Student: The target is DNA polymerase-3 subunit gamma/tau from Weeksellaceae, possibly just one domain: MKQEIESASQELPAQHFSDTDLQNEWAVFLSELKTEDVVIFSAIQNFRLGKKDEETVEVLYPSEAARSEFEKVQNRFFNHFKTKVNNQKVKTEFRMEAALRKEVVTTRKKFEKFAEINPLLKDLHELMQFDLS

The starting minibinder is: SPRIAAARPFYGRALATLKYIALSIYAYIDDLAAALAAAGKDSDEVKAEIDNMKLLNFELYAELEKQIKEKEKKKIEELENQ

All structures and binding outcomes here are computed predictions, not measurements.

How would you rate Y28M? The binder's Tyr28, in helix 1, rests against target Ile117.

Tutor: Most likely neutral, so the starting design remains the baseline. Methionine also reaches Ile117, suggesting that a nonpolar chain can replace the ring.

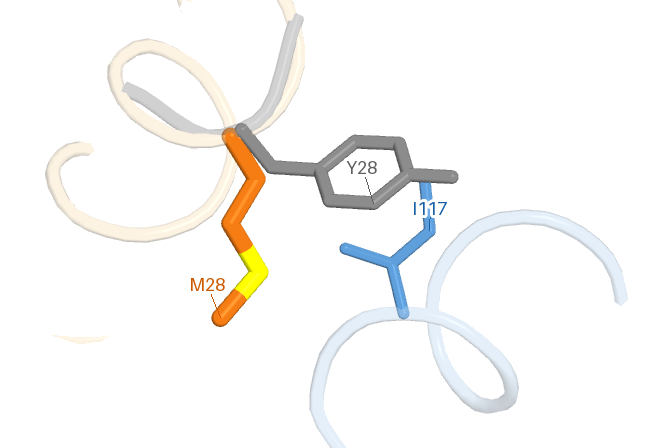
Y28M beside target Ile117, with the old side chain gray, the new one orange and target residues blue. In every panel, a dashed line is a polar contact in that particular model; the text counts only contacts that most of the models share.

Student: Does I25Y with L60W outperform the baseline? Ile25 touches target Phe114 and Asn118; Leu60, in helix 2, touches target Lys110, Phe111 and Phe114.

Tutor: No, it is predicted to do far worse. Tyr25 trades Asn118 for target Ile117, and Trp60 trades Phe111 for target Leu121. Either ring may be too bulky beside Phe114.

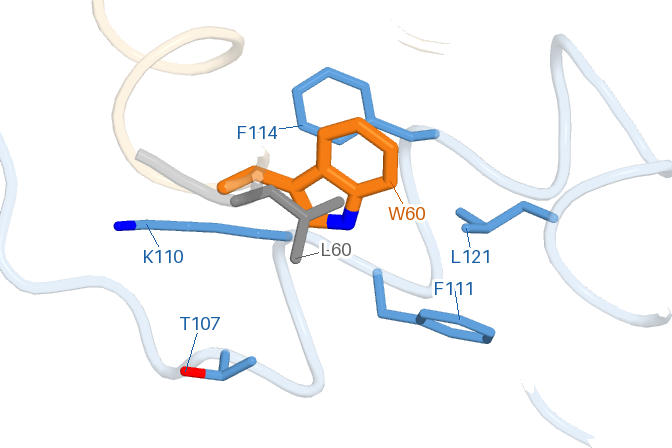
L60W with target Lys110, Phe111, Phe114 and Leu121.

Student: Can E59W with I68E be considered beneficial? Glu59 forms a salt bridge with target Lys110, and Ile68 contacts target Met128 and Phe130.

Tutor: No, it looks severely detrimental, and the model cannot place this binder reliably. Losing a charge pair and putting an acid against a hydrophobic patch are both plausible causes.

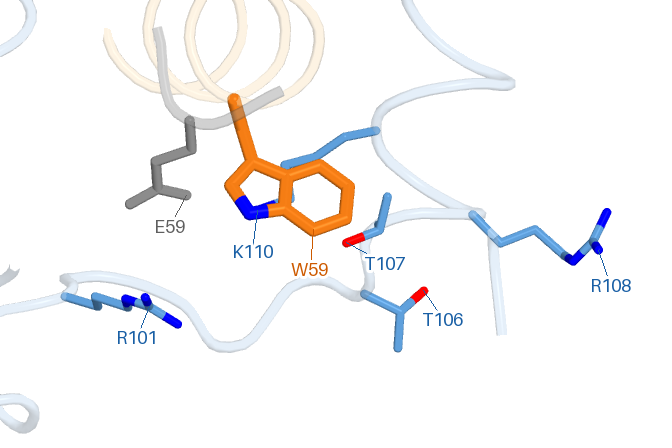
E59W laid onto the baseline's pose, near target Arg101 and Lys110.

Student: Briefly, Y11V with D51G and binding? Tyr11 touches target Met128. Asp51 pairs with target Lys34, touches Phe41 and has a backbone hydrogen bond with Gln45.

Tutor: Predicted to impair it. Val11 has no lasting contact, and Gly51 only grazes Gln45. Either the lost packing or the lost salt bridge could matter.

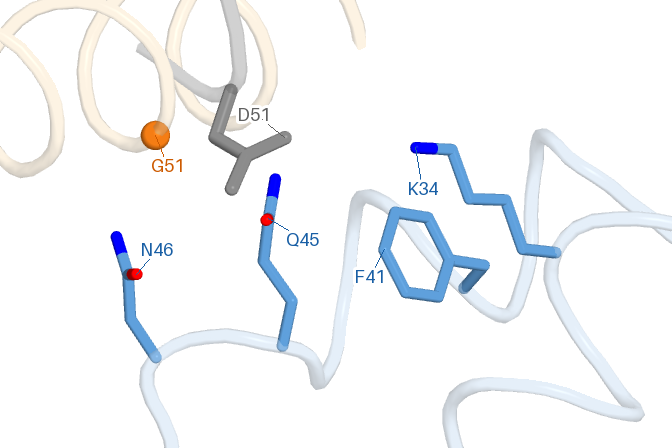
D51G with target Lys34, Phe41 and Gln45.

Student: Does A14F with L56V weaken or strengthen binding? Ala14 faces target Met128, and Leu56 lies against target Val105, Lys110 and Phe114.

Tutor: It weakens predicted binding. Phe14 adds target Leu124 and Leu127, but the binder's Phe10 and Thr17 lose contacts with that patch, perhaps through crowding. The shorter Val56 also misses Val105.

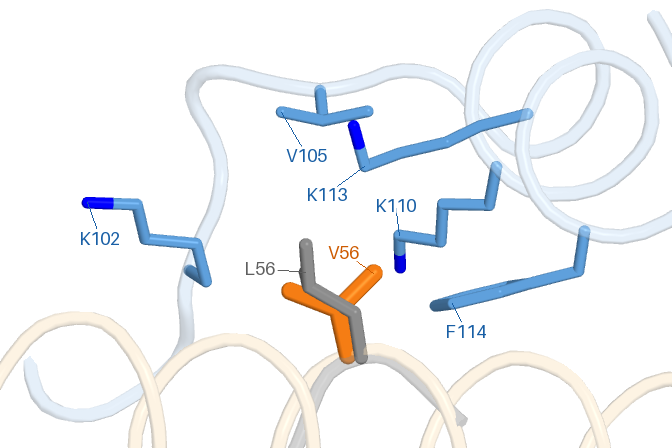
L56V with target Val105, Lys110 and Phe114.

Student: How do you rate K19H with K54R? Lys19 has no stable target contact, while Lys54 touches target Val38.

Tutor: Most likely beneficial, and this becomes the baseline. His19 makes no stable contact either. Arg54 lies against target Phe41, but near the like charge of target Lys34. These contacts don't clearly explain the gain.

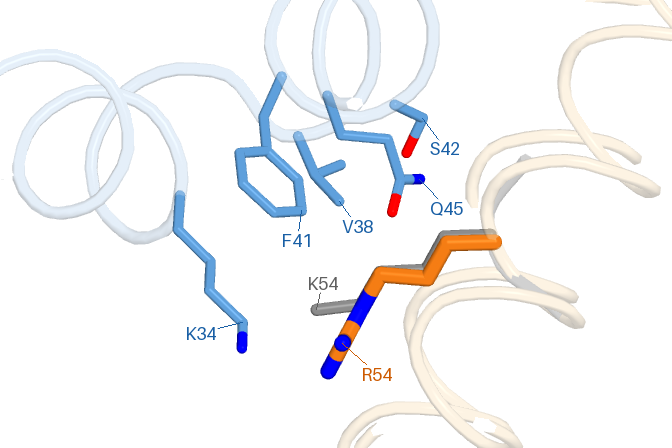
K54R with target Lys34, Val38 and Phe41.

Student: Does I21W with L55E beat that baseline? Ile21 nestles among target Asn118, Leu120, Leu121 and Leu124. Leu55 just brushes target Ser42, Gln45 and Asn46.

Tutor: No, predicted performance is on par, so neither is kept. Trp21 loses Leu124 but gains target Phe114 and a hydrogen bond to Asn118's backbone. Glu55 hydrogen-bonds to target Asn46 and the Lys102 backbone. The new bonds may merely replace bonds to water.

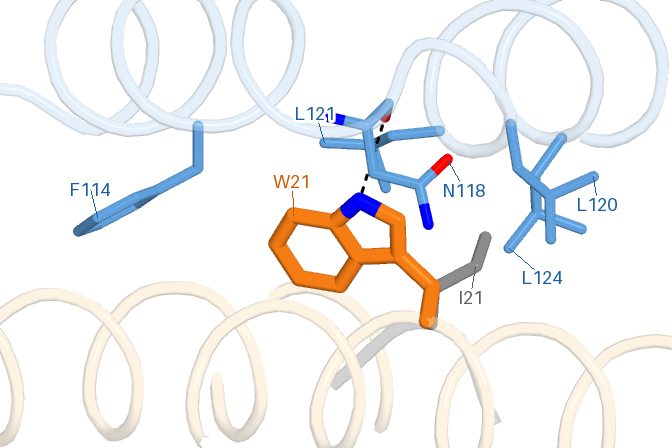
I21W with target Phe114, Asn118, Leu120, Leu121 and Leu124.

Student: Is L56Q beneficial? Leu56 still touches target Val105, Lys110 and Phe114.

Tutor: No, it is predicted to be detrimental. Gln56 hydrogen-bonds to target Lys113 but loses Val105, and the binder's Met53 loses Lys113. The polar bond probably doesn't repay leucine's hydrophobic packing.

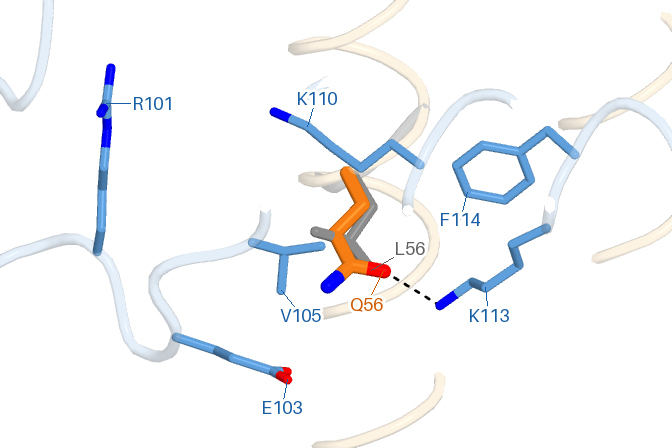
L56Q with target Val105, Lys110, Lys113 and Phe114.

Student: In short, L23R with L60M? Leu23 skims target Val39, and Leu60 contacts target Lys110, Phe111 and Phe114.

Tutor: No predicted effect, so the baseline stands. Arg23 holds no target contact. Met60 exchanges Phe111 for target Leu121, just as tryptophan does, so that exchange alone is unlikely to explain the tryptophan design's drop. A flexible chain may simply fit more easily.

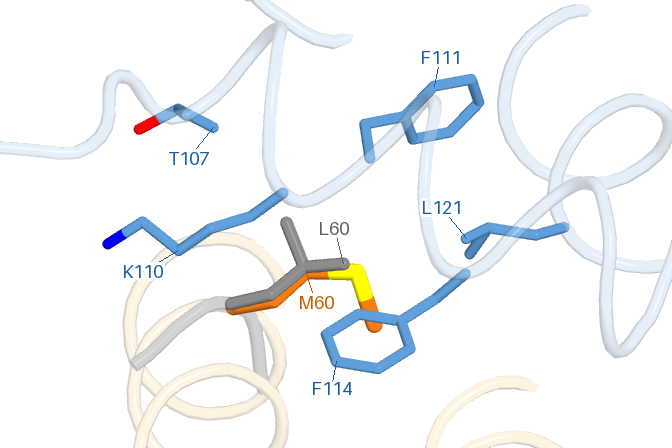
L60M with target Lys110, Phe111, Phe114 and Leu121.

Student: Does A22F with L56Q weaken or strengthen binding? Ala22 has no regular target contact; Leu56 meets target Val105, Lys110 and Phe114.

Tutor: It strengthens predicted binding, and both carry forward. Phe22 covers target Val38, Val39 and Ser42, taking the latter two from the binder's Tyr26. Gln56 again bonds to target Lys113, and the binder's Asp30 replaces Asp51 as target Lys34's partner. Since L56Q alone does worse on the same baseline, the credit appears to go to Phe22, probably for burying nonpolar surface that alanine cannot reach.

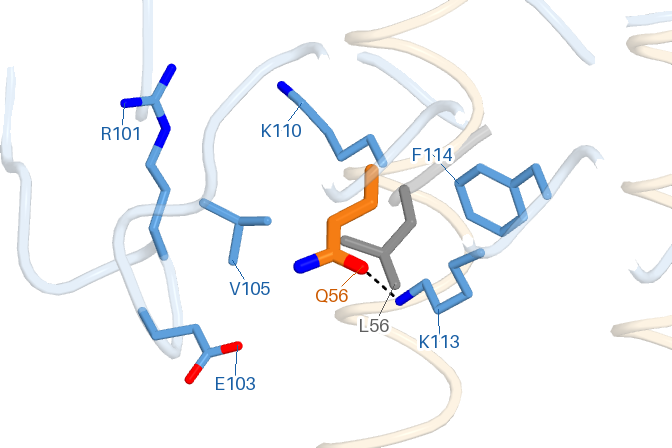
L56Q with target Val105, Lys110, Lys113 and Phe114.

Student: What rating does A5L get? Ala5, early in helix 1, has no lasting target contact.

Tutor: Neutral, most likely, and it isn't kept. Leu5 is also away from the target, so its extra bulk presumably has nothing to cover.

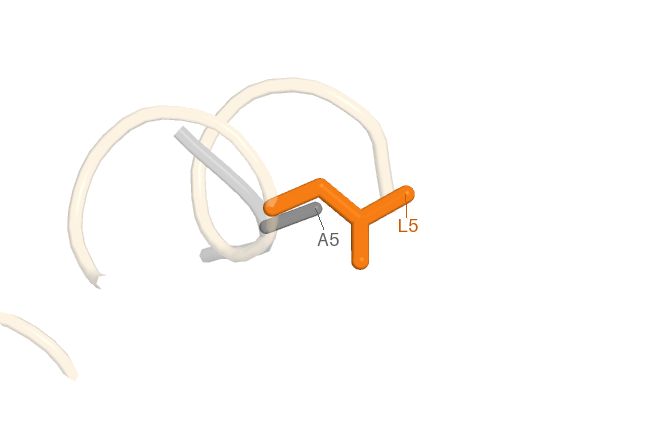
A5L, with no target residue close enough to draw.

Student: Does Y28Q with Y61Q outperform the baseline? Tyr28 touches target Ile117, and Tyr61 touches target Val39.

Tutor: No, it falls far short in the prediction. Gln28 still meets Ile117, but Gln61 leaves Val39 and the binder's Phe22 loses target Val38. Polar amides probably suit these nonpolar spots poorly, though their effects can't be separated.

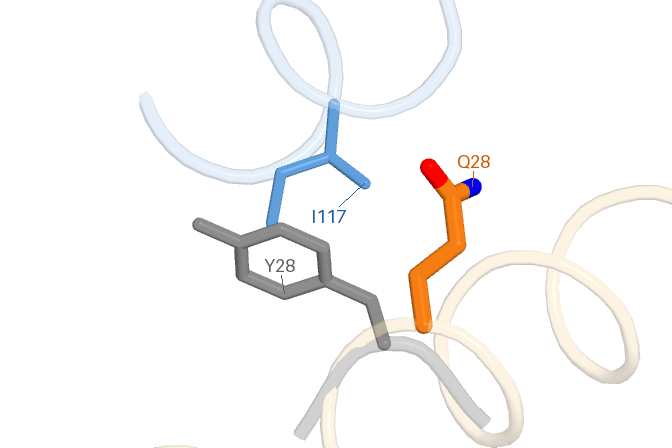
Y28Q beside target Ile117.

Student: Can F10Q with E59Q be called beneficial? Phe10 contacts target Leu127 and Met128, and Glu59 now pairs with both target Arg101 and Lys110.

Tutor: No, the predicted harm is large. Gln10 loses its hold on the hydrophobic patch, and Gln59 offers a hydrogen bond to Lys110 in place of the salt bridges. Glutamine has glutamate's shape without its charge, so charge may matter here, as may the missing ring at 10.

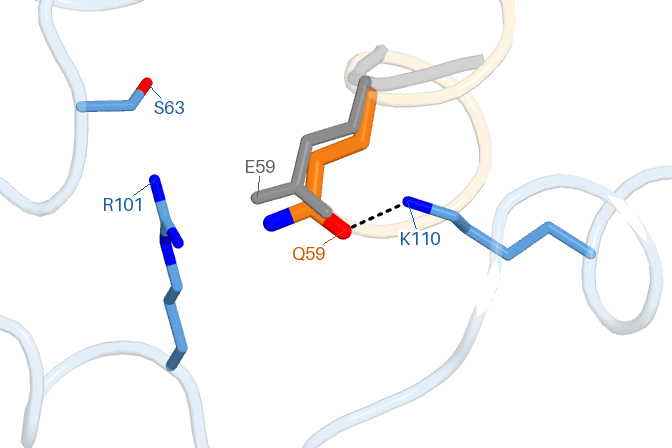
E59Q with target Arg101 and Lys110.

Student: Briefly, R54Y? Arg54 touches target Gln45 and sits near the positive target Lys34.

Tutor: No effect is predicted, so arginine stays. Tyr54 hydrogen-bonds to Lys34 and lies against target Phe41 and Gln45. That looks more comfortable, but the position apparently contributes little.

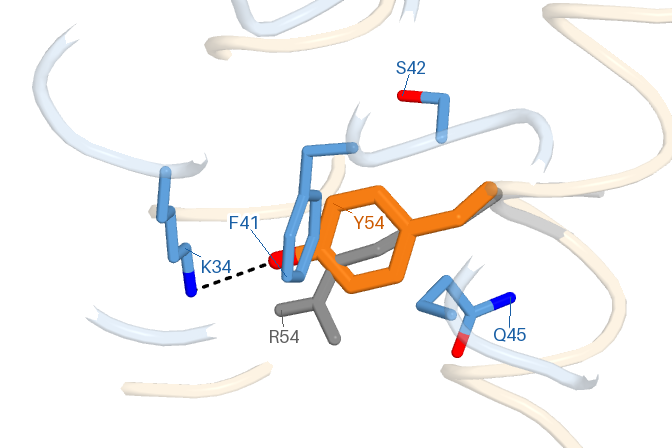
R54Y with target Lys34, Phe41 and Gln45.

Student: Does N52D weaken or strengthen binding? Asn52, in helix 2, rests against target Lys102.

Tutor: It strengthens computed binding and joins the baseline. Asp52 keeps that contact and adds a hydrogen bond to Lys102's backbone. A negative charge plausibly suits this target loop, which also holds Arg101, although no salt bridge from Asp52 appears.

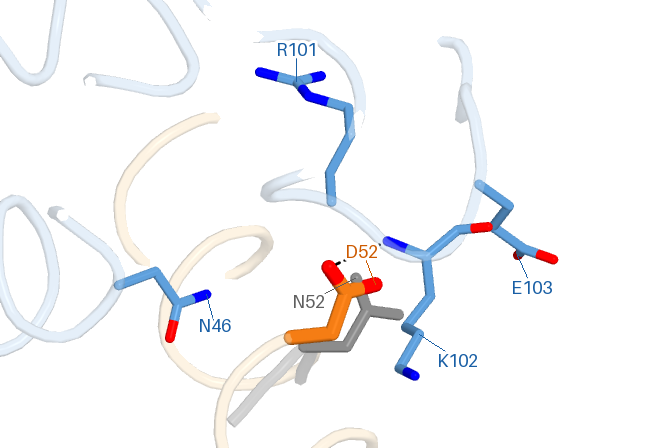
N52D with target Arg101 and Lys102.

Student: How would you rate T17I with A62E? Thr17 touches target Leu124; Ala62 has no stable target contact.

Tutor: Harmful, most likely. Ile17 reaches target Leu120 as well as Leu124, while Glu62 finds no partner. The contacts don't account for the decline.

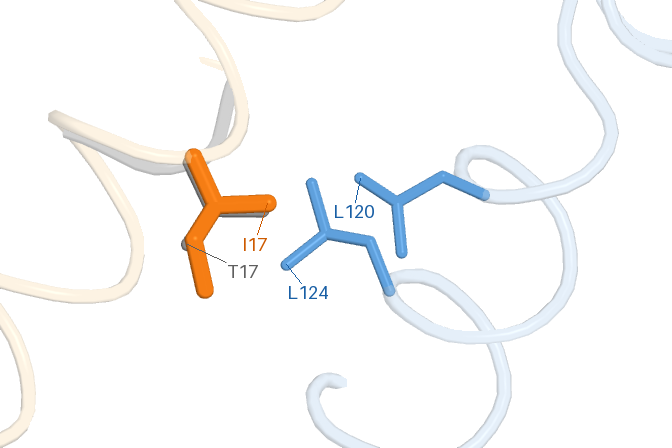
T17I with target Leu120 and Leu124.

Student: Does Y28F with D51G outperform the baseline? Tyr28 meets target Ile117, and Asp51 touches target Gln45, with a backbone hydrogen bond.

Tutor: No, it is predicted to be on par and isn't kept. Phe28 retains Ile117, suggesting the hydroxyl is dispensable. Gly51 makes a backbone hydrogen bond with target Asn46. Asp51 may be expendable now that the binder's Asp30 pairs with target Lys34.

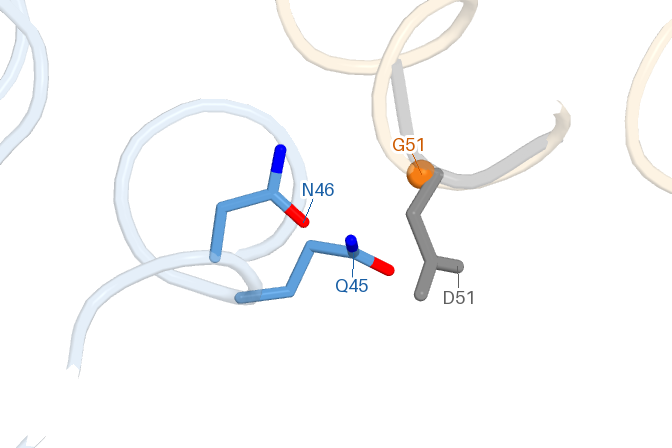
D51G with target Gln45 and Asn46.

Student: Is R54S beneficial? Arg54 still lies against target Gln45, near target Lys34.

Tutor: No, it looks inconsequential, so the baseline holds. Ser54 only grazes target Ser42 and Gln45, and the binder's Asp30 loses its bridge to Lys34. With tyrosine and serine both tolerated, neither size nor charge seems important at 54.

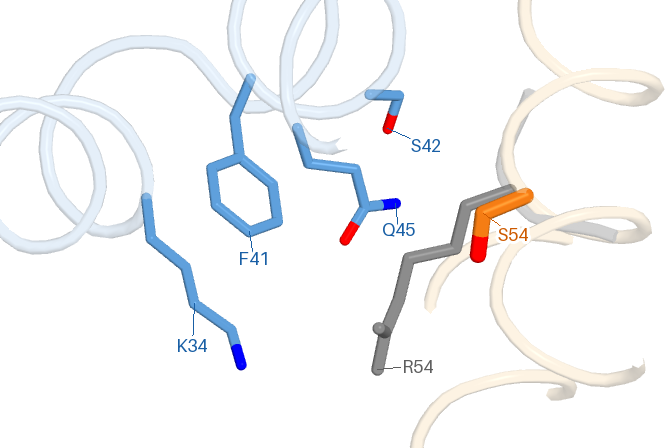
R54S with target Lys34, Ser42 and Gln45.

Student: In short, L18K with E59R? Leu18 touches target Leu124, and Glu59 bridges target Arg101 and Lys110.

Tutor: Predicted binding is greatly impaired. Lys18 hardly reaches Leu124. Arg59 leaves Lys110, touches Arg101, pairs with target Glu103 and bonds to the target's Leu100 backbone, while the binder's Asp52 loses target Lys102. Reversing the charge beside basic residues probably hurts, but so could a lysine beside the leucine patch.

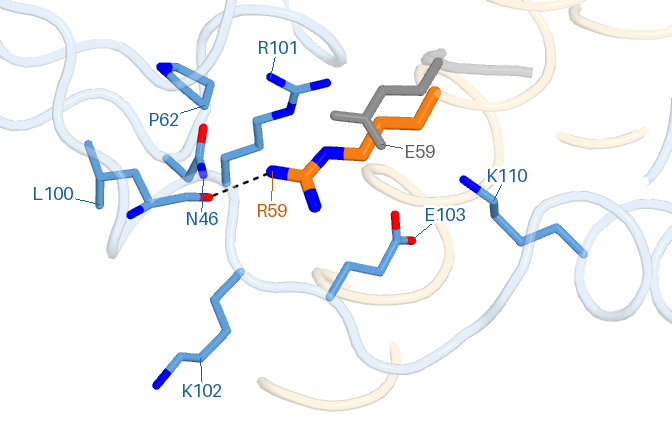
E59R with target Arg101, Lys102, Glu103 and Lys110.

Student: Which design is best overall?

Tutor: The one carrying K19H, A22F, N52D, K54R and L56Q, predicted to bind far better than the start, with a confidently modelled interface: SPRIAAARPFYGRALATLHYIFLSIYAYIDDLAAALAAAGKDSDEVKAEIDDMRLQNFELYAELEKQIKEKEKKKIEELENQ

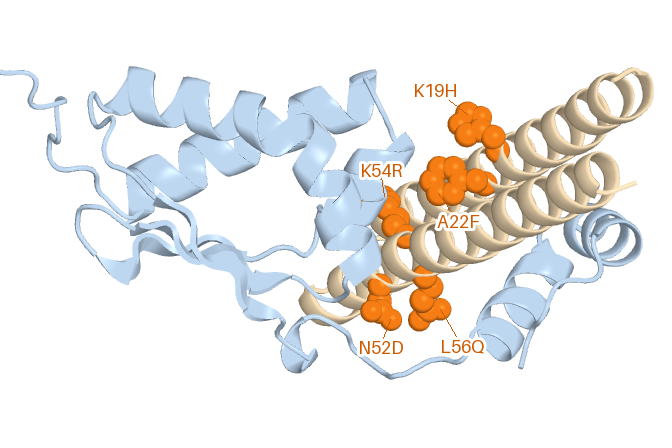
The final complex, with the target pale blue, the binder pale orange and side chains that differ from the start as orange spheres.

Student: What does this target want from a binder?

Tutor: The predictions favor broad hydrophobic coverage. The binder's Phe10, Leu18, Ile21 and Ile68 cover the target surface from Leu120 to Phe130, while Ile25 and Leu60 flank target Phe114. Aromatic Phe22, Phe58 and Tyr61 gather around target Val39, and a nonpolar side chain at 28 suits target Ile117. Of these, Phe22 has the clearest support; Phe58 is untested.

They also favor acids facing the target's basic stretch: Asp52 by Lys102, and Glu59 between Arg101 and Lys110. Every design replacing Glu59 fares far worse, though each has a second substitution. Binder positions 5 and 54 look tolerant, and 56 seems to prefer leucine despite the glutamine carried along.

The predictions argue against removing the charge at 59, making the hydrophobic contacts polar, or forcing large rings into 14, 25 or 60, though those warnings all rest on paired substitutions.